The target was S-crystallin 4-like from Xenia sp. Carnegie-2017, possibly a single domain of it: MAILRFLPREHGFMPETSLEIALADGIVDQIQDCVLKVIKMWFTKSPEKEKVKQDLNDNYFPKNLSYFEKMFQKNCKGQTYFFGEKVTYADINFFCFVNGFILSGQLEVPPILANYPGLTKTYTAMLNEPKLQNYLKNRPKTDGR

The starting design was a 93-residue helical minibinder: SILGMYALQQMFYIKMRRIDVDDDSDEEILEKLDEIERILETILNNISNPPPGFPEFRLAFPEMSRDLLRRIIRRYLRVVRELKREIERRIRQ

In silico complex, binder last:
């Protein structure tokens, strides 16, 4: 099935055009800013950590998720992924951020995506990939605080 | 591959999450950050200077994903190194 094979068939998860590649790179850069924001929060000592965590959840993540949703809707061509029918490294990076850094690997669609239908679509498609599900079920769990 | 990119970011997540800034001593925090730095440096070096079996490694990490991975790893290294400097300063006080 194409889901099980889309990794080996693509020599990279590249968007088709130079413009789309530049857009994908920008999306990934912003995703990594989110990742590093989470890490900075983890390295904040208690009790201040909870205030930083609350600000991320109330302000920073909604702002960034809104940006990612706009980029999805502008580029998805009505399809499943950020740049259409084929998964790109933008989708992979987004999934890794949400699943790994927000959820700590749980096999679910997190409530934080509820208001972002495009992001929910690409995240859910990635989550339902059989190889990825098997990996997520068998890997060590961590506290997602 | 898709799992390769995910595994890298999950390794970083898991390793960083095992550091308890409230309960670990500064020396323990530094030791764990040292380990993470060494792992990231090794991966970056292998991406930049592929080991024997280069065509096999290249097929597992497509060329454009390799450049992207290097950029991501360099950003992770920068943050890890900044955190180490903070801890080292505290130990010296």
């Amino acid at each position: 099935m194409a889901i099980l094979r889309f990794l080996p068939r693509e020599h990279g998860f590249m968007p088709e055009t130079s413009l789309e590649i530049a857009l994908a790179d920008g999306i990934v850069d912003q995703i990594q800013d989110c990742v590093l924001k989470v890490i900075k929060m983890w390295f904040t000592k208690s009790p201040e950590k909870e205030k930083v965590k609350q600000d991320l959840n109330d302000n920073y993540f909604p702002k960034n998720l809104s940006y990612f949703e706009k980029m999805f809707q502008k580029n998805c061509k009505g399809q499943t992924y950020f740049f259409g029918e084929k998964v790109t490294y933008a989708d992979i990076n987004f999934f890794c951020f949400v699943n790994g850094f927000i959820l700590s690997g749980q096999l679910e669609v997190p409530p934080i995506l509820a208001n972002y239908p495009g992001l929910t679509k690409t995240y859910t498609a990635m989550l339902n990939e059989p190889k990825l599900q098997n990996y997520l079920k068998n890997r060590p769990k961590t506290d997602g605080r | 591959s898709i799992l390769g990119m995910y595994a890298l970011q999950q390794m970083f997540y898991i390793k960083m999450r095992r550091i308890d800034v409230d309960d670990d001593s500064d020396e323990e925090i530094l030791e764990k950050l040292d380990e993470i730095e060494r792992i990231l440096e090794t991966i970056l070096n292998n991406i930049s200077n592929p080991p024997p079996g280069f065509p096999e490694f290249r097929l597992a990490f497509p060329e454009m994903s390799r450049d992207l991975l290097r950029r991501i790893i360099r950003r992770y290294l920068r943050v890890v190194r900044e955190l180490k400097r903070e801890i080292e300063r505290r130990i010296r006080q």

The binder's first helix lay along the target surface around I92, C96, F101 and Y135, while its fourth followed the target helix running through D29, Q32 and L36. Binder M16, I19, V21, L33 and L83 gathered around target F43, and nearby binder D22 hydrogen-bonded to target S46. All structures and binding effects here are computed estimates, untested by experiment.

After the first trial's mutations, Y6G/Q9E, predicted affinity was about the same. Binder Y6 had packed among target F95, C96, L132, Y135 and L136 and hydrogen-bonded to N99 and R139, whereas glycine only grazed the surface. Glutamate kept the hydrogen bond to target N93 and added one to Q32. The contacts do not readily explain why losing the ring cost so little.

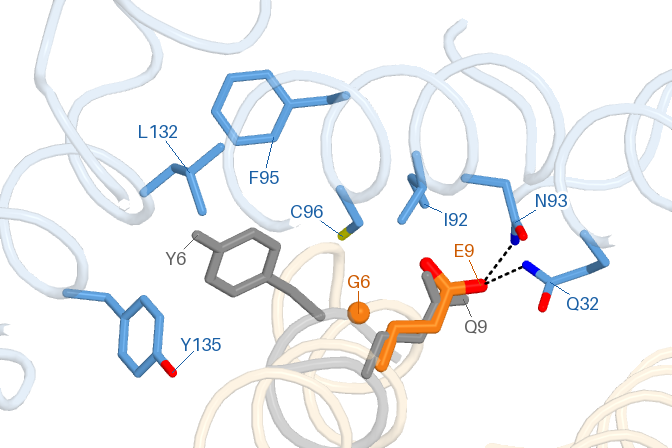
Y6G/Q9E near target Q32, N93, F95 and Y135, with old side chains gray, new ones orange and target residues blue. In every panel, a dashed line is a polar contact in that particular model; the discussion ignores those that don't recur across predictions.

E63R/V79H left the binder's modeled hold about as it was. Neither residue at loop position 63 touched the target steadily, and histidine rested on target L36 just as valine had. The starting design remained the best design so far.

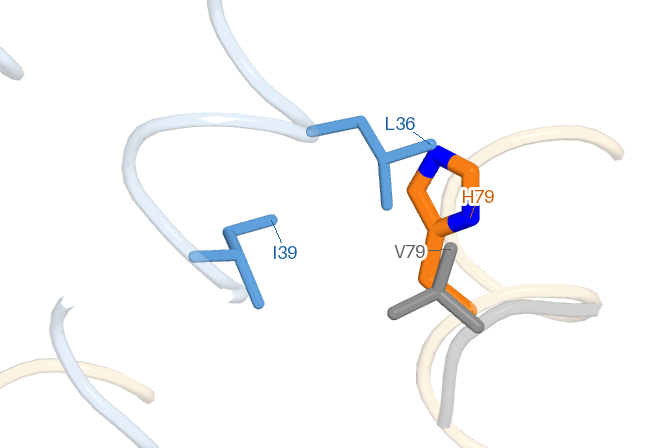
V79H beside target L36 and I39.

The D22N/Y76S variant was expected to bind far less avidly. Asparagine lost the aspartate's hydrogen bonds to the side chain and backbone of target S46, perhaps because a neutral amide is a weaker acceptor. Serine, much shorter than tyrosine, no longer reached target Q32 or V35. Either loss could have driven the decline.

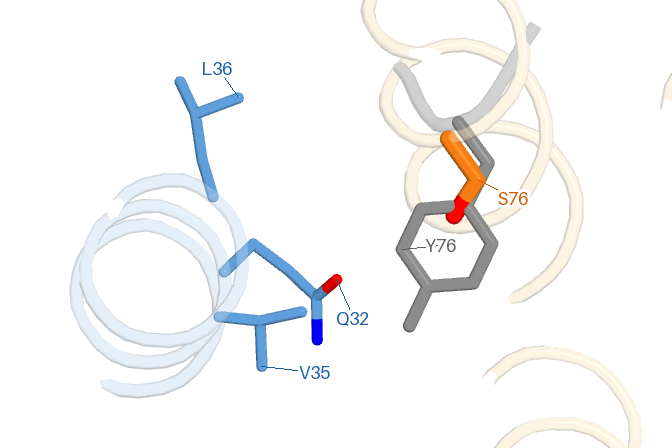
Y76S beside target Q32, V35 and L36.

With Y13I/R17I, predicted binding persisted essentially unchanged. Both isoleucines lay against target W42, and the one at 13 still touched G100 and F101. Hydrogen bonds to target S104, T142 and D143 disappeared, but so did a possible repulsion between binder R17 and target R145, so the effects may have offset each other.

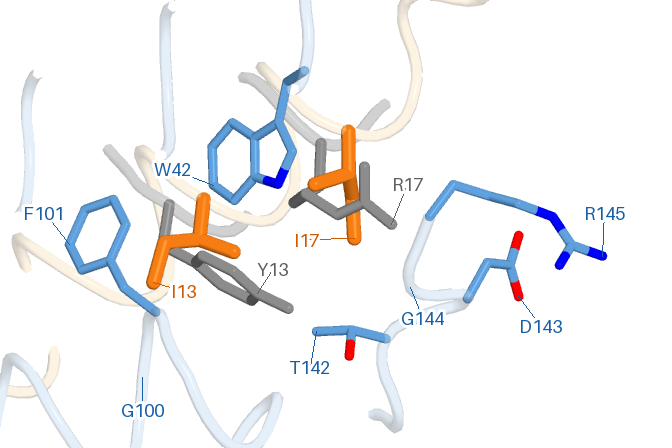
Y13I/R17I near target W42, F101, D143 and R145.

After L3A/V79L, computed affinity was higher. Valine 79 had touched only target L36, while the longer leucine also reached I39 and K40, plausibly burying more nonpolar surface. Position 3 traded target L132 for Y135, which binder A7 now contacted too. The pair was carried forward as the best design so far.

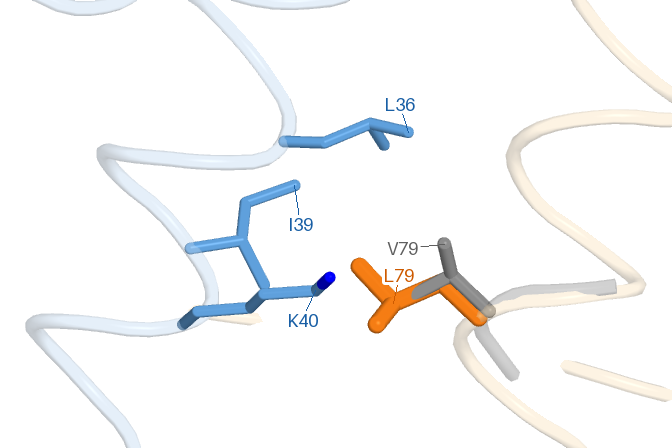
V79L beside target L36, I39 and K40.

I19D/L79M left the predicted hold far looser than in the best design so far. Aspartate gave up the packing of binder I19 on target F43 and placed a charge near an aromatic ring, generally a poor exchange. Methionine touched target Q32, V35 and L36 but not I39 or K40, and the whole binder shifted.

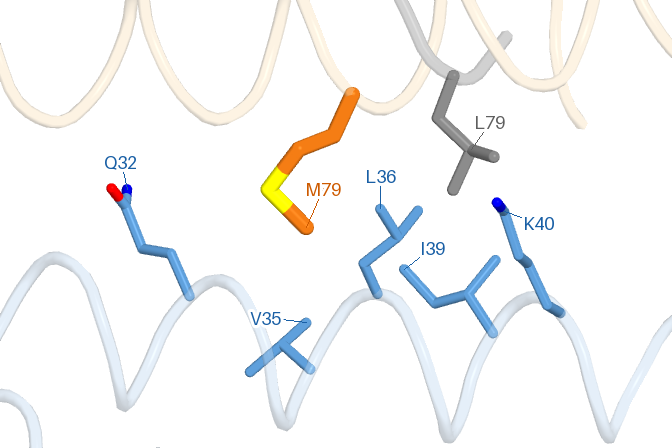
L79M near target Q32, V35, L36, I39 and K40.

The Y6F/F12Y variant was expected to bind about as well as the best design so far. Phenylalanine 6 kept most of the ring's packing but, lacking a hydroxyl, lost the hydrogen bonds to target N99 and R139. Binder Q10 bonded to R139 instead, possibly compensating. Either aromatic residue at 12 rested on target I39.

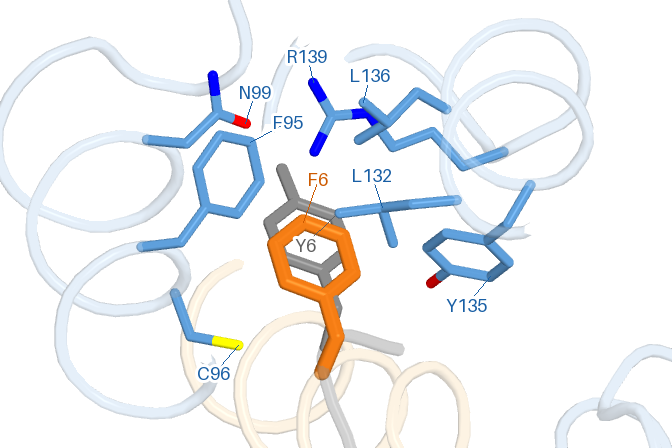
Y6F among target F95, N99, Y135 and R139.

When Y13A/S65P was applied, modeled binding strengthened. Alanine kept only the contact with target F101, yet binder R17 gained hydrogen bonds to the backbone of target G100 and F101, suggesting that removing the bulky ring made room for it. Proline brushed target P8, G12 and M14 and may have stiffened its loop. Both mutations were kept, though their contributions could not be separated.

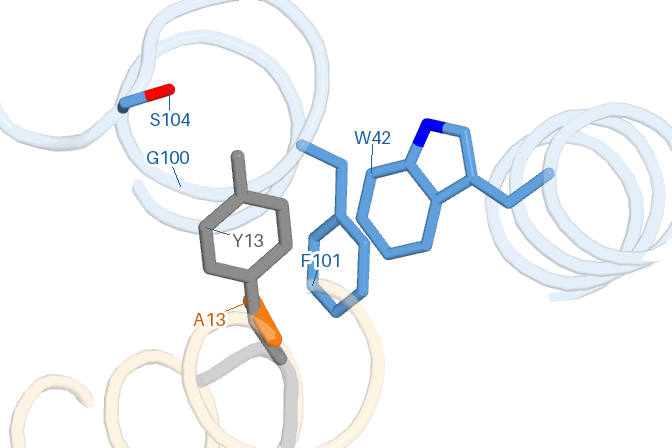
Y13A beside target W42, G100, F101 and S104.

After I39R/R75Q, predicted affinity matched that of the best design so far. Binder position 39 stayed clear of the target. Glutamine 75 still lay against target Q32 but lost the salt bridge to D33 and the hydrogen bond to the D29 backbone. Such interactions can be worth little when water competes for both partners, which might explain the tolerance.

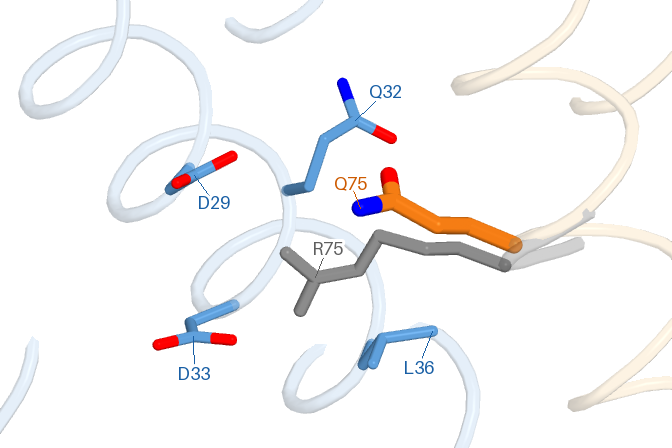
R75Q near target D29, Q32, D33 and L36.

I2A/M16L left the computed hold tighter. Leucine 16 retained methionine's contacts with target W42 and F43 and added I39, so a branched, less flexible side chain may have suited this hydrophobic patch. Alanine 2 kept only target I92, dropping F13, E129 and L132, while binder S1 settled against target K131. This pair joined the best design so far.

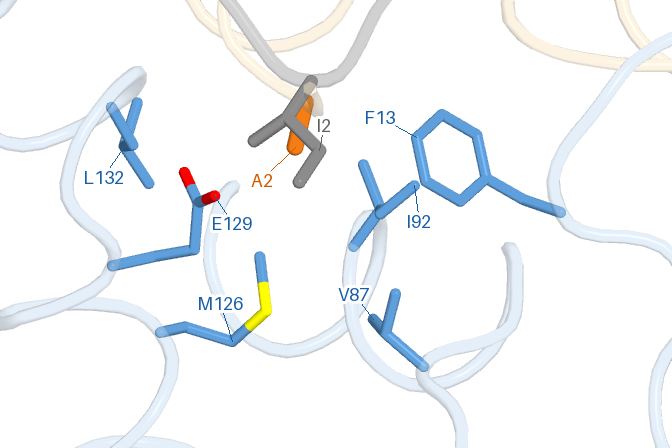
I2A near target F13, I92, E129 and L132.

The A13P/Y76Q variant was predicted to bind less avidly. Proline touched target W42 and G100 as well as F101, but it tends to distort helices, and binder R17 lost its hydrogen bonds to the backbone of target F101 and L103. Glutamine 76 lost the tyrosine's packing on target V35, I39 and F101, failing like the earlier serine to make steady contact.

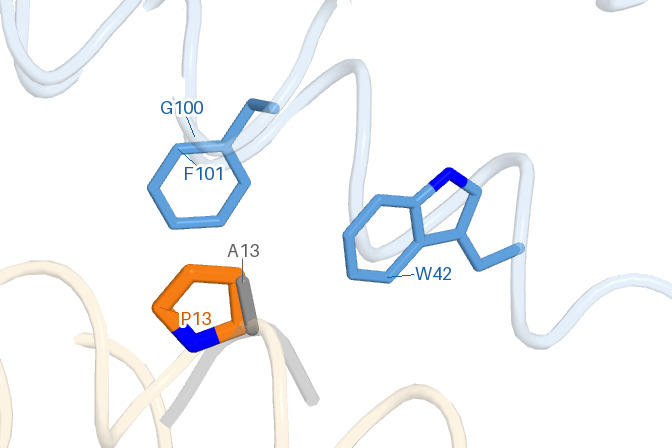
A13P beside target W42, G100 and F101.

With L69A/E86F, binding was predicted to weaken. Phenylalanine 86 made new contacts with target K40 and F43, but the binder shifted, and its R17 and D22 each lost some of their grip. Position 69 had no lasting target contact either way, so any cost of shrinking it probably arose within the binder.

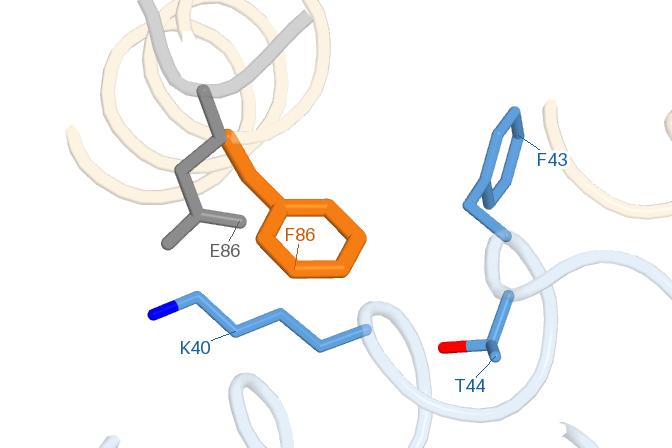
E86F near target K40, F43 and T44, with the old binder laid onto the new pose.

After D22L/P65I, modeled affinity was lower than for the best design so far. Leucine's side chain cannot hydrogen-bond, and the link to target S46 vanished, as it had with asparagine. Isoleucine 65 preserved proline's contacts with target M14 and Y89, although neighboring binder E63 came away from target F13.

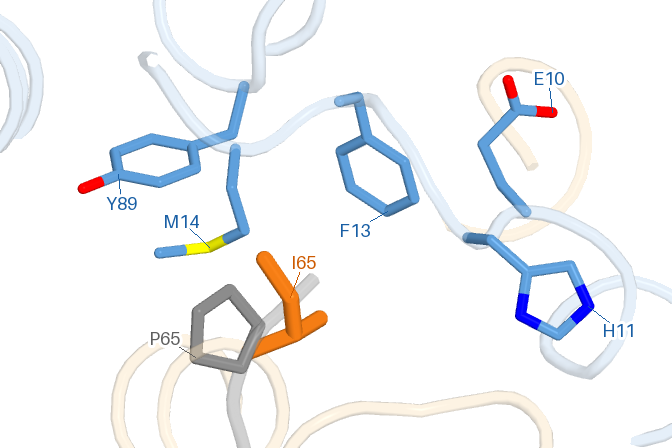
P65I near target F13, M14 and Y89.

K15F/P65A left the predicted hold looser. Neither lysine nor phenylalanine at 15 engaged the target. Alanine 65 gave up target M14 and Y89 and merely skimmed G12, and binder E63 again left target F13, consistent with proline helping to shape this loop.

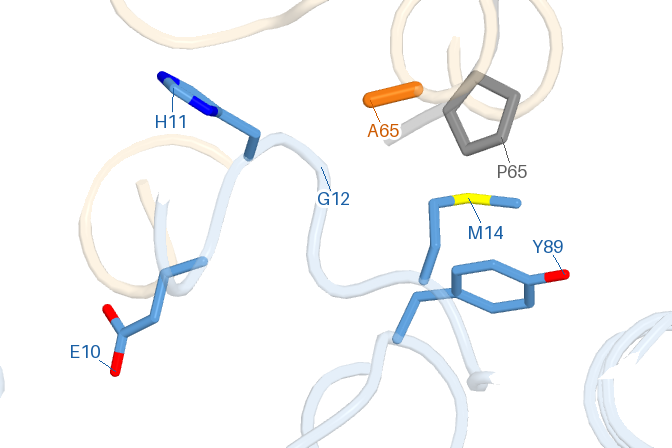
P65A near target G12, M14 and Y89.

The L79N/L83F variant was expected to bind less avidly than the best design so far. The polar asparagine touched only target L36, surrendering leucine's reach to I39 and K40. Phenylalanine 83 met target F43 just as leucine had, so its extra bulk brought no new partner.

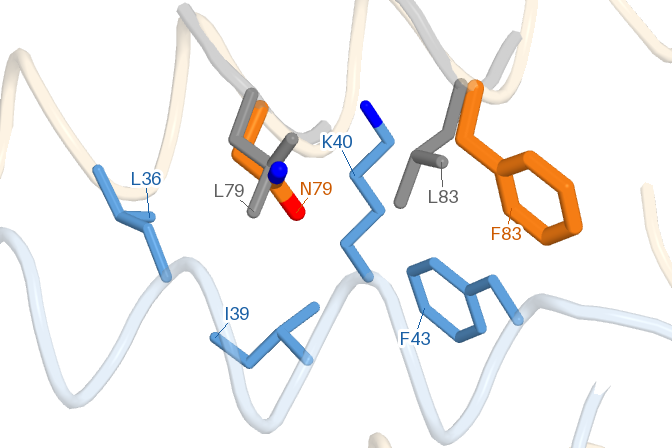
L79N/L83F near target L36, I39, K40 and F43.

When V21F/P65H was applied, computed binding weakened sharply. Phenylalanine 21 stayed on target F43 but lost K45, and histidine 65 kept target M14 while exchanging Y89 for F13. Binder Y6 and Y76 also lost contacts, hinting that the larger side chains disturbed the fit more widely.

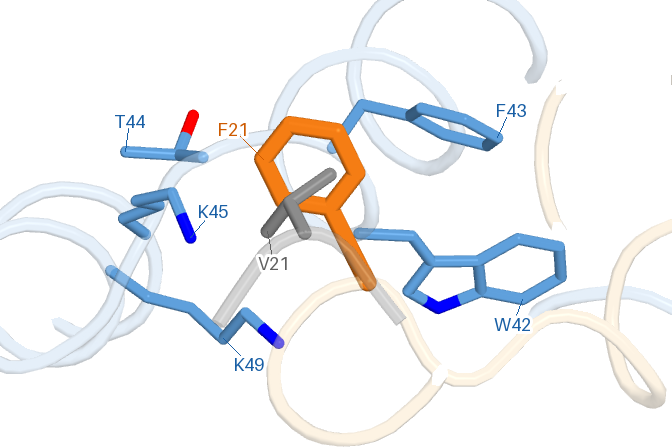
V21F near target W42, F43 and K45.

After K15E/E63L, predicted affinity was lower. Position 15 still had no steady partner, and leucine 63 lay on target F13 as glutamate had. Binder S1, A3 and R75 lost packing elsewhere, but the contacts at the mutated positions do not explain the result.

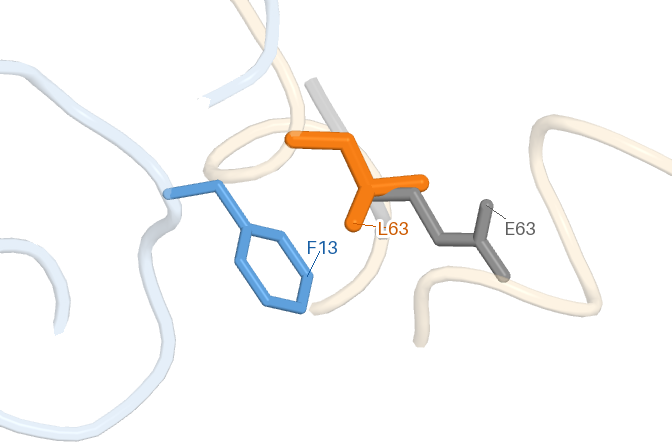
E63L beside target F13.

The best design overall carried I2A/L3A/Y13A/M16L/S65P/V79L. It had a confidently modeled interface and was predicted to bind far better than the starting design: SAAGMYALQQMFAIKLRRIDVDDDSDEEILEKLDEIERILETILNNISNPPPGFPEFRLAFPEMPRDLLRRIIRRYLRLVRELKREIERRIRQ

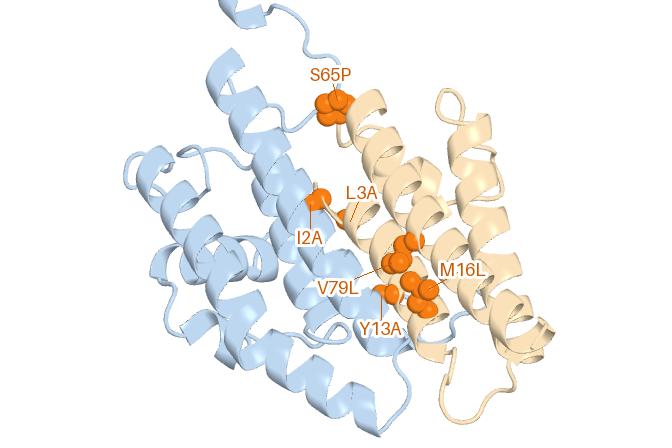
The final complex, with the target pale blue, the binder pale orange and side chains that differ from the start as orange spheres.

For this target, the predictions favor aliphatic side chains on the patch formed by its L36, I39, W42 and F43: leucine at binder positions 16, 79 and 83, isoleucine at 19 and valine at 21. They also favor tyrosine at 76 against target V35, I39 and F101, aspartate at 22 to bond with target S46, and proline at 65 against target M14 and Y89. Alanine appears sufficient at 2, 3 and 13, where the last may let binder R17 reach the target backbone. Binder Y6 and R75 make prominent contacts, yet variants replacing them held up.

The predictions argue against charge at 19, bulk at 21, proline at 13, smaller polar residues at 76, and replacing binder D22, P65 or L79. Because every mutation was tried with a partner, these single-position preferences remain inferences.